A phenylalanine on an exposed strand marks one end of the binding site on this target, a bacterial thioesterase domain-containing protein. A 66-residue minibinder lays its third strand alongside, while the following loop and helix reach neighbouring patches.

Target sequence: MLQLFEKHQIIYFFMLKSSLSINVAWGHCDPANIVFYPNYFIWFDQSSHLLFDKAGANMSSLMKEFGVVGLPIVDAHSEFLAPSSYGDMIEVTSWVSEWRDKTLITSHEIHNKGRLAVKGTEVRIWAKPHPEDPNRLQGQSIPDSLRSRFEG

Starting binder sequence: DEEYYPLGVIKDPNGDVQLVIIFSRNKETGTRSIRMQVFDDDQLDDEEKEEAKEALAIYDAIAAKQ

All structures and effects described here are computed predictions of the interface, not measurements. Every replacement is in the binder, and each mutant is compared with the working design, the best so far.

## Mutant 1: Glu51→Asp

Q: Binder helix residue Glu51 forms a salt bridge with target Arg100 and lies near target Asp75. Does Glu51→Asp change the binder's hold?

A: Not really; the predicted hold is about the same, so Glu51 stays. The shorter acid loses the bridge and remains near Asp75, suggesting that the bridge contributes little.

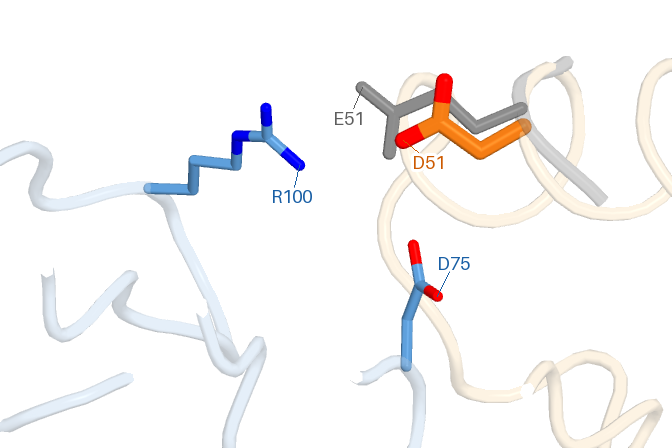
Glu51→Asp near target Asp75 and Arg100, with the old side chain gray, the new one orange and target residues blue. The close-ups each come from a single predicted structure, whose polar contacts are dashed; the text goes by what most predictions agree on, which may be fewer bonds.

## Mutant 2: Ile34→His

Q: Binder Ile34 packs against target Tyr37 and Phe80 and pairs its backbone with Ser78. Is Ile34→His likely to make the binder stickier?

A: No, likely less sticky, and Ile34 stays. No reliable bound structure emerges. A polar ring probably suits this aromatic patch poorly.

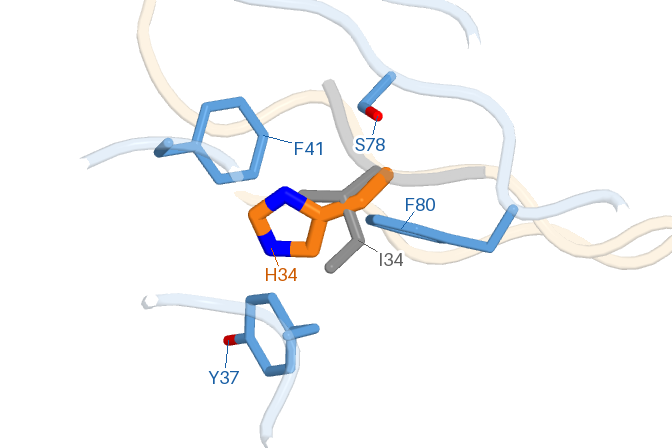
Ile34→His with target Tyr37, Phe41, Ser78 and Phe80.

## Mutant 3: Arg32→Met

Q: Binder Arg32 makes a backbone hydrogen bond with target Phe80. Does Arg32→Met hurt binding?

A: No, it is predicted to be essentially neutral, and is not kept. Methionine makes the same bond, which needs no particular side chain.

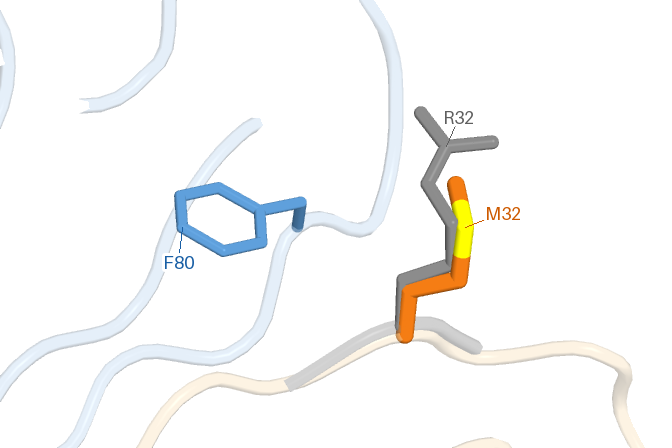
Arg32→Met beside target Phe80.

## Mutant 4: Ser33→Tyr and Asp42→Phe

Q: Binder Ser33 grazes the target strand from His77 to Phe80, and loop residue Asp42 forms a salt bridge with target Arg136. Where does Ser33→Tyr with Asp42→Phe stand?

A: Behind the working design in predicted binding, so both are dropped. The complex cannot be modelled with confidence. Crowding at the strand or loss of the bridge could be responsible.

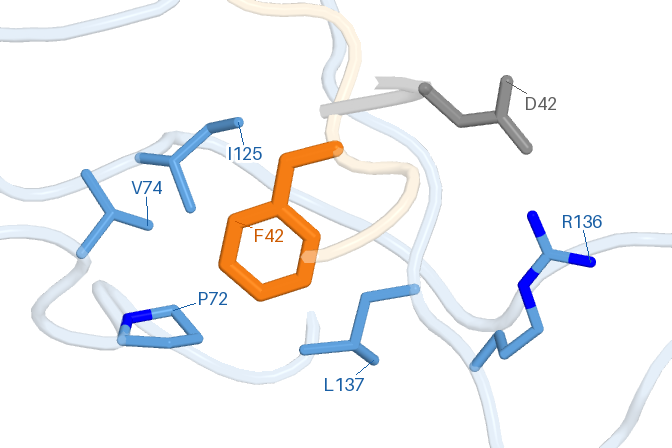
Asp42→Phe with target Val74, Ile125, Arg136 and Leu137.

## Mutant 5: Arg32→His and Ile34→Val

Q: Binder Arg32 bonds to the backbone of target Phe80, and Ile34 rests on target Tyr37 and Phe80. True or false: Arg32→His with Ile34→Val would outperform the working design.

A: False, the two are predicted to tie, and neither replacement is kept. The backbone bonds survive, and valine, branched and nonpolar like isoleucine, reaches the same rings.

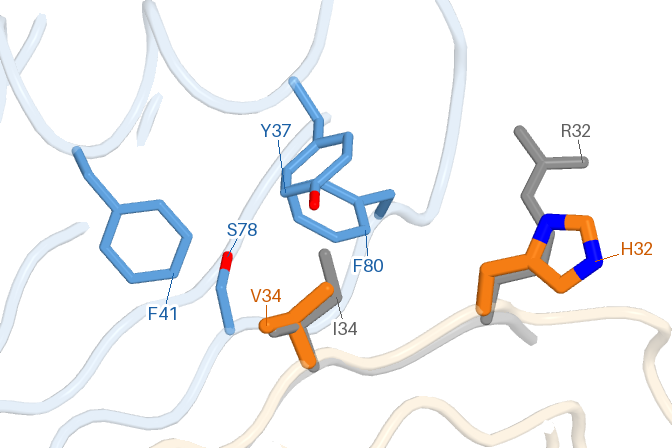
Ile34→Val and Arg32→His with target Tyr37, Ser78 and Phe80.

## Mutant 6: Glu48→Gln

Q: Binder helix residue Glu48 touches target Arg100, Thr103 and Val123, with a salt bridge to the arginine and a hydrogen bond to the threonine. How would binding shift with Glu48→Gln?

A: It is predicted to strengthen, and this becomes the working design. Gln48 hydrogen-bonds to target Asp75 and Arg100 and still touches Val123, while binder Asp45 shifts from target Asp101 toward Arg100 and Thr103. Removing a negative charge near Asp75 may be worth more than the lost bridge.

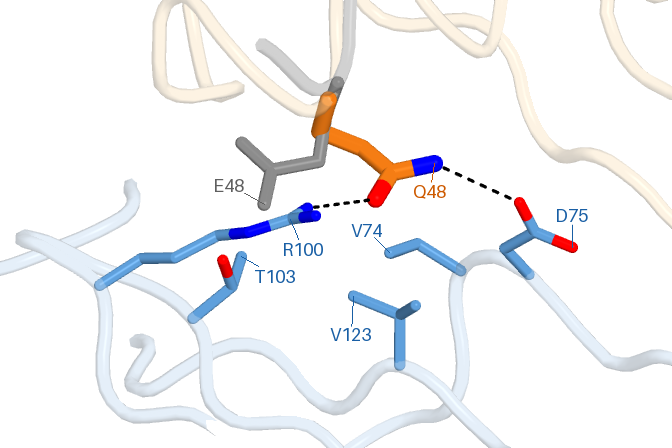
Glu48→Gln with target Asp75, Arg100, Thr103 and Val123.

## Mutant 7: Glu51→Gln

Q: Binder Glu51 still sits between target Arg100 and Asp75. With Glu51→Gln, does the binder hold on any differently?

A: No real change is predicted, so Glu51 stays. A hydrogen bond to Arg100 replaces the salt bridge. Weaker attraction and relief from Asp75's repulsion may cancel.

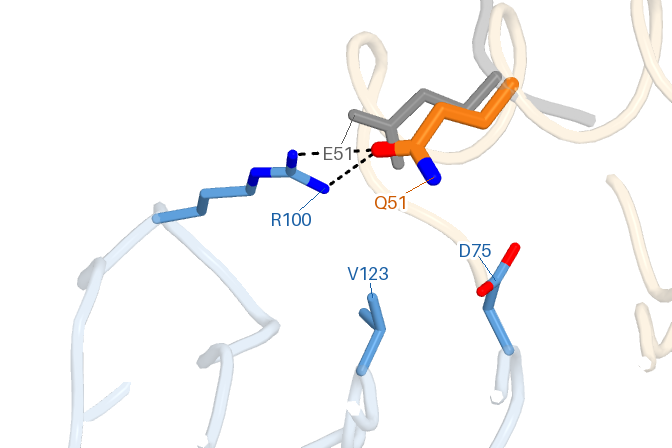
Glu51→Gln with target Asp75, Arg100 and Val123.

## Mutant 8: Ile21→Thr and Ile34→Val

Q: Binder Ile21, on the second strand, has no lasting target contact, while Ile34 meets target Tyr37 and Phe80. Is Ile21→Thr with Ile34→Val likely to be stickier?

A: No, likely unchanged, and neither is kept. Thr21 also stays clear of the target, and valine again preserves isoleucine's contacts.

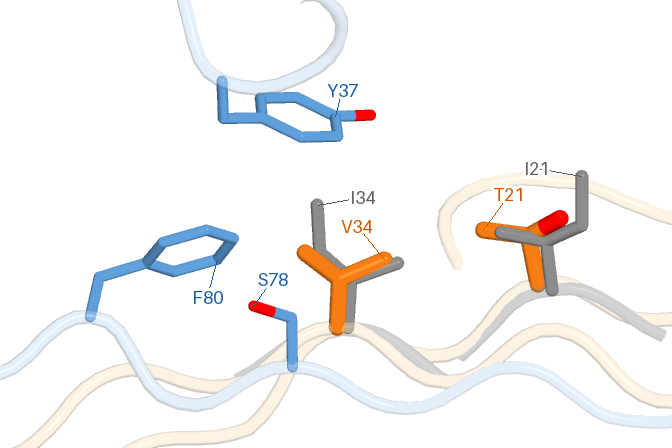
Ile34→Val and Ile21→Thr, with target Tyr37, Ser78 and Phe80.

## Mutant 9: Arg32→Asp and Asp45→Asn

Q: Binder Arg32 pairs with target Phe80. Loop residue Asp45 touches target Arg100 and hydrogen-bonds to Thr103 and the backbone of Lys102 and Thr103. Does Arg32→Asp with Asp45→Asn hurt binding?

A: Yes, predicted binding suffers badly, and both are dropped. No dependable pose is found. Asparagine may accept those hydrogen bonds less well, or aspartate, a poor strand former, may unsettle position 32; this pair cannot tell us which.

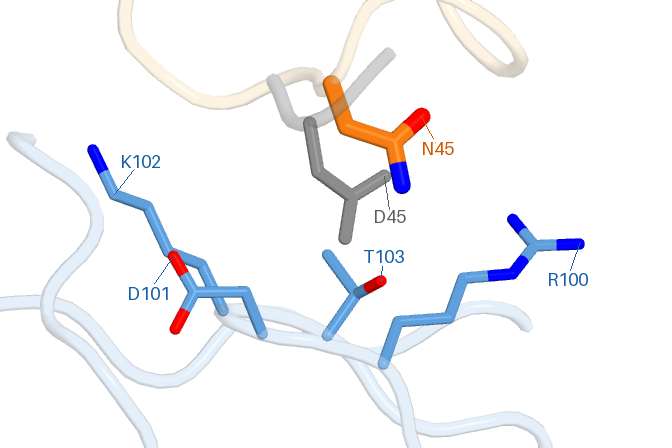
Asp45→Asn with target Arg100, Asp101, Lys102 and Thr103.

## Mutant 10: Ile34→Leu and Met36→Leu

Q: Binder Ile34 contacts target Tyr37 and Phe80, and Met36 packs on target Ala76 and bonds to its backbone. Where does Ile34→Leu with Met36→Leu stand?

A: Behind the working design in predicted binding, so neither is kept. Leu34 additionally reaches target Phe41, while Leu36 keeps the backbone bond but loses the packing on Ala76. Either leucine may be the wrong shape for its space.

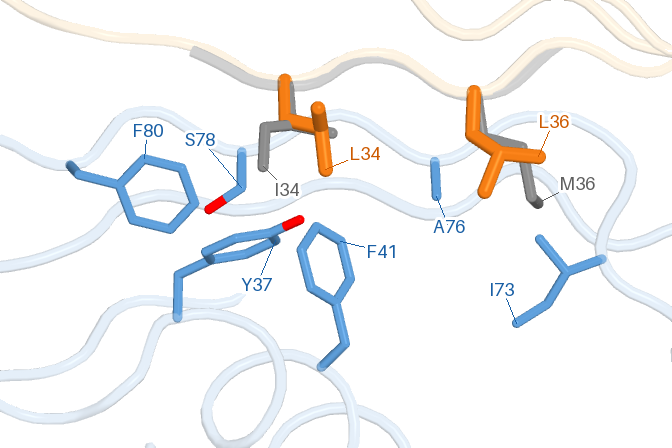
Ile34→Leu and Met36→Leu with target Tyr37, Phe41, Ala76 and Phe80.

## Mutant 11: Thr31→Trp and Ser33→Tyr

Q: Binder Thr31 brushes target Phe80 and Leu81, and Ser33 skims His77 through Phe80. True or false: Thr31→Trp with Ser33→Tyr would outperform the working design.

A: False, it is predicted to underperform by far, and is dropped. The binder has no convincing placement. Large rings may obstruct strand pairing; Tyr33 has now featured in two setbacks, though never alone.

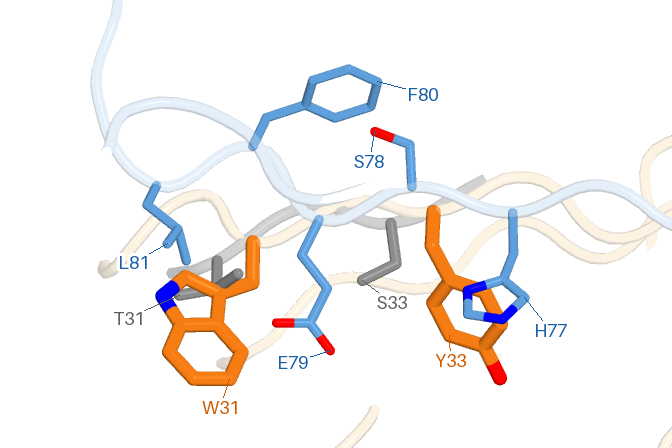
Ser33→Tyr and Thr31→Trp along target His77 to Leu81.

## Mutant 12: Gln48→Asn

Q: Binder Gln48 hydrogen-bonds to target Asp75 and Arg100 and touches Val123. How would binding shift with Gln48→Asn?

A: It would probably not shift, so Gln48 stays. The shorter amide bonds to target Thr103 instead. Since both amides serve, losing the charge probably matters more than any particular hydrogen bond.

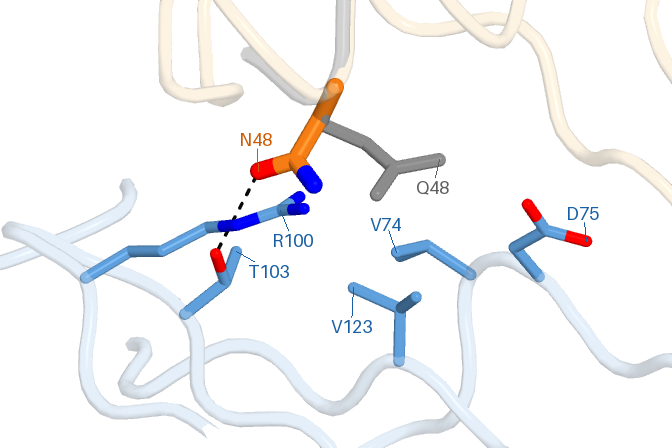
Gln48→Asn with target Asp75, Arg100, Thr103 and Val123.

## Mutant 13: Arg32→Gln and Glu51→Ser

Q: Binder Arg32 pairs with target Phe80, and Glu51 bridges to target Arg100 near Asp75. Do Arg32→Gln and Glu51→Ser alter the hold?

A: Not really; the prediction is much as before, and neither is kept. Gln32 retains the backbone bond, and Ser51 only grazes Asp75. Both original side chains appear dispensable.

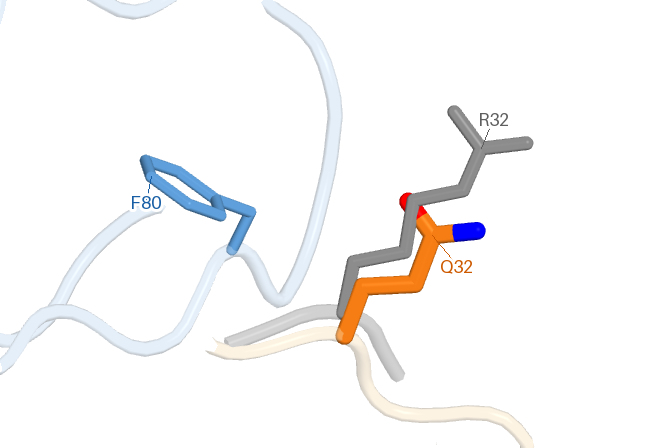
Arg32→Gln beside target Phe80.

## Mutant 14: Ile34→Val and Gln43→Leu

Q: Binder Ile34 lies on target Tyr37 and Phe80, and loop residue Gln43 lies on target Ile125 and Leu137. Is Ile34→Val with Gln43→Leu likely to be stickier?

A: Yes, likely much stickier, and both enter the working design. Each keeps its partners, and binder Asp42 gains a backbone bond with target Gly139. Val34 appeared in two earlier ties, so leucine is the probable cause: it gives two greasy target side chains a nonpolar neighbour in place of an amide.

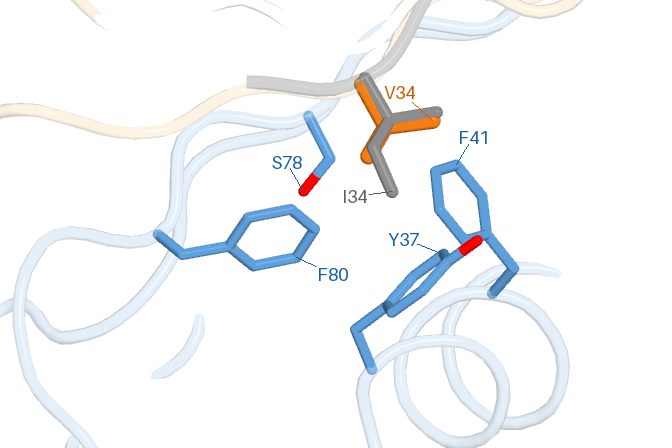
Ile34→Val with target Tyr37, Phe41, Ser78 and Phe80.

## Mutant 15: Gln37→Ile and Asp42→Tyr

Q: Binder Gln37 touches target Asp75 and bonds to Val74's backbone. Binder Asp42 engages target His130, Arg136, Gln138 and Gly139. Does Gln37→Ile with Asp42→Tyr hurt binding?

A: No, the pair is predicted to be neutral, and is not kept. Ile37 retains only the Asp75 contact. Tyr42 loses the Arg136 salt bridge but packs on His130 and keeps the backbone bond to Gly139, so this position can accept a ring.

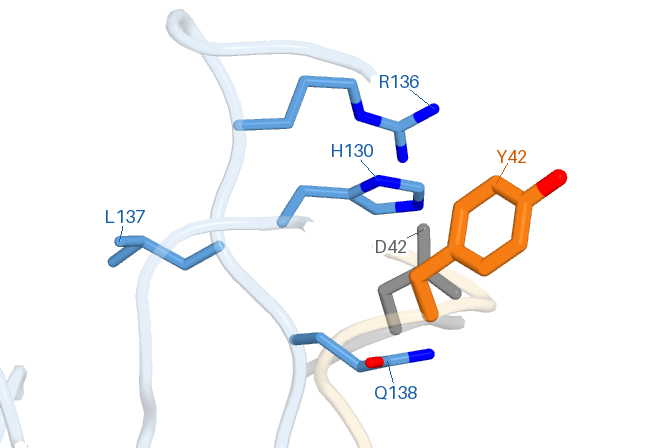
Asp42→Tyr with target His130, Arg136, Leu137 and Gln138.

## Mutant 16: Asp42→Glu

Q: Binder Asp42 bonds to target His130, Arg136 and Gly139 and touches Gln138. Where does Asp42→Glu stand?

A: Level with the working design in predicted binding, so Asp42 stays. The longer acid keeps His130 and Arg136 but gives up Gln138 and Gly139, apparently at little cost.

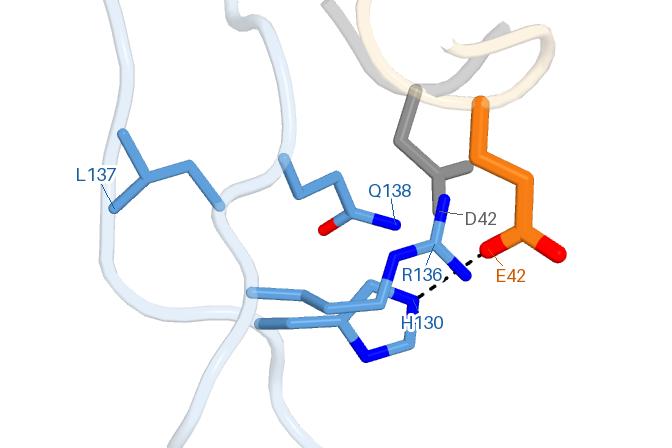
Asp42→Glu with target His130, Arg136, Leu137 and Gln138.

## Mutant 17: Asp40→Glu

Q: Binder loop residue Asp40 also forms a salt bridge with target Arg136. True or false: Asp40→Glu would outperform the working design.

A: False, a tie is predicted, and Asp40 stays. The bridge persists, probably because the flexible arginine can meet either acid.

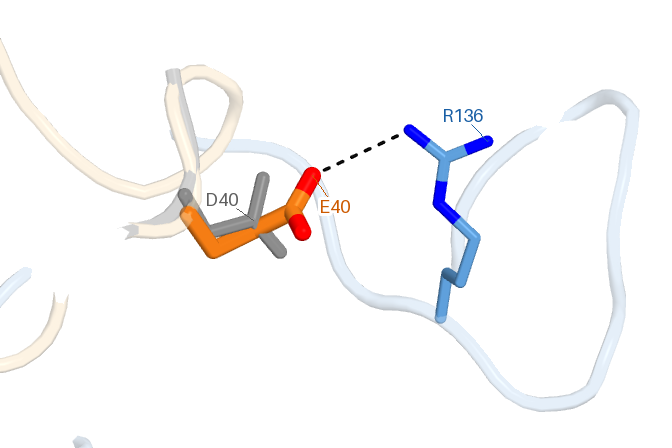
Asp40→Glu beside target Arg136.

## Mutant 18: Val34→Ile and Glu47→Pro

Q: Binder Val34 contacts target Tyr37 and Phe80, and helix residue Glu47 leans on target Arg100. How would binding shift with Val34→Ile and Glu47→Pro?

A: It would probably not shift, and neither is kept. The contacts persist, with proline likely tolerated because it sits near the start of the helix. Restoring isoleucine with no evident loss further supports Leu43 as the source of the earlier gain.

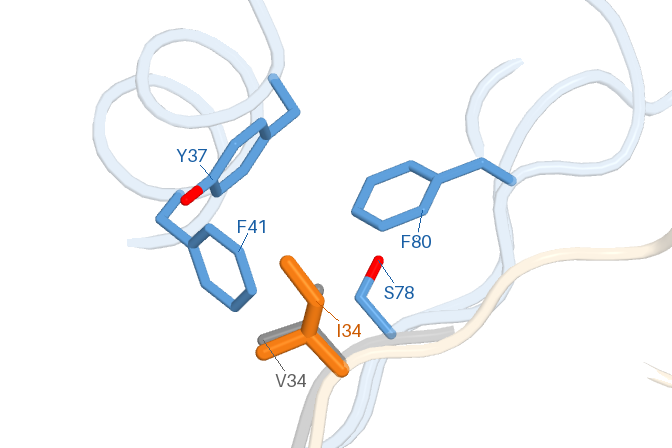
Val34→Ile with target Tyr37, Phe41, Ser78 and Phe80.

## Mutant 19: Arg32→Pro and Leu44→Thr

Q: Binder Arg32 pairs with target Phe80 through its backbone, and loop residue Leu44 packs on target Val74. With Arg32→Pro and Leu44→Thr, does the binder hold on any differently?

A: Yes, it is predicted to hold on better, and both are kept. Pro32 retains the backbone bond, for which it has only its carbonyl to offer, and adds packing on Phe80. Thr44 merely brushes target Lys102 and Ile125, while binder Gln48 leaves target Asp75 and Arg100 for Val74. Proline's packing and rigidity may help, but neither replacement is tested alone.

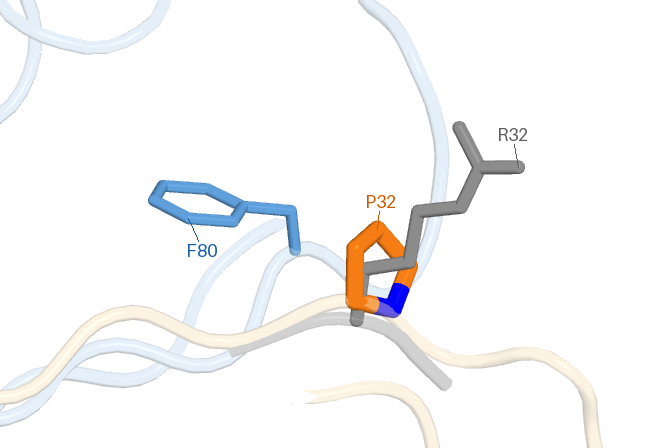
Arg32→Pro beside target Phe80.

## The final design

The best design carries Arg32→Pro, Ile34→Val, Gln43→Leu, Leu44→Thr and Glu48→Gln. Its interface is modelled with confidence, and its predicted binding is far better than the starting binder's.

Final binder sequence: DEEYYPLGVIKDPNGDVQLVIIFSRNKETGTPSVRMQVFDDDLTDDEQKEEAKEALAIYDAIAAKQ

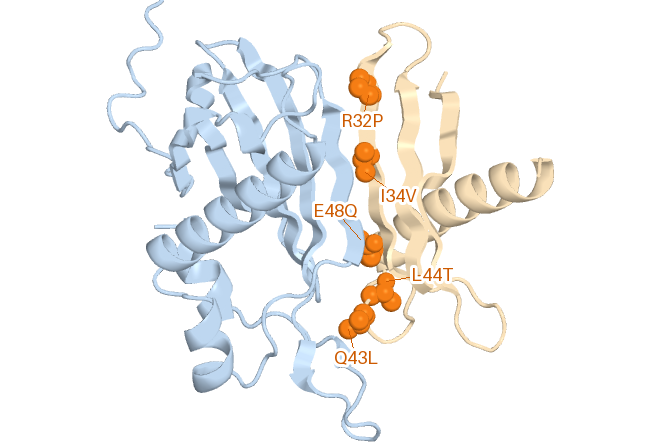
The final complex, with the target pale blue, the binder pale orange and side chains that differ from the start as orange spheres.

## What this target wants

The predictions favor a binder strand whose positions 32, 34, 36 and 38 pair through the backbone with target Phe80, Ser78, Ala76 and Val74. Binder position 34 suits valine or isoleucine against target Tyr37 and Phe80. Position 32 accepts varied side chains, with proline present in the best design, which also retains Met36 and a salt bridge from Arg35 to target Asp75.

Beyond the strand, they favor leucine at binder position 43 against target Ile125 and Leu137, the likeliest source of the largest gain, and a neutral amide at 48. Binder Asp45, bonded to target Lys102 and Thr103, is prudent to keep. Either acid at 40 or 42 can meet target Arg136, though the bridge from 42 appears optional, and position 51 is forgiving.

The predictions argue against histidine at binder position 34 and a return to glutamate at 48. They also disfavor several pairs, where the blame cannot be divided: Tyr33 with Trp31 or Phe42, Leu34 with Leu36, and Asp32 with Asn45.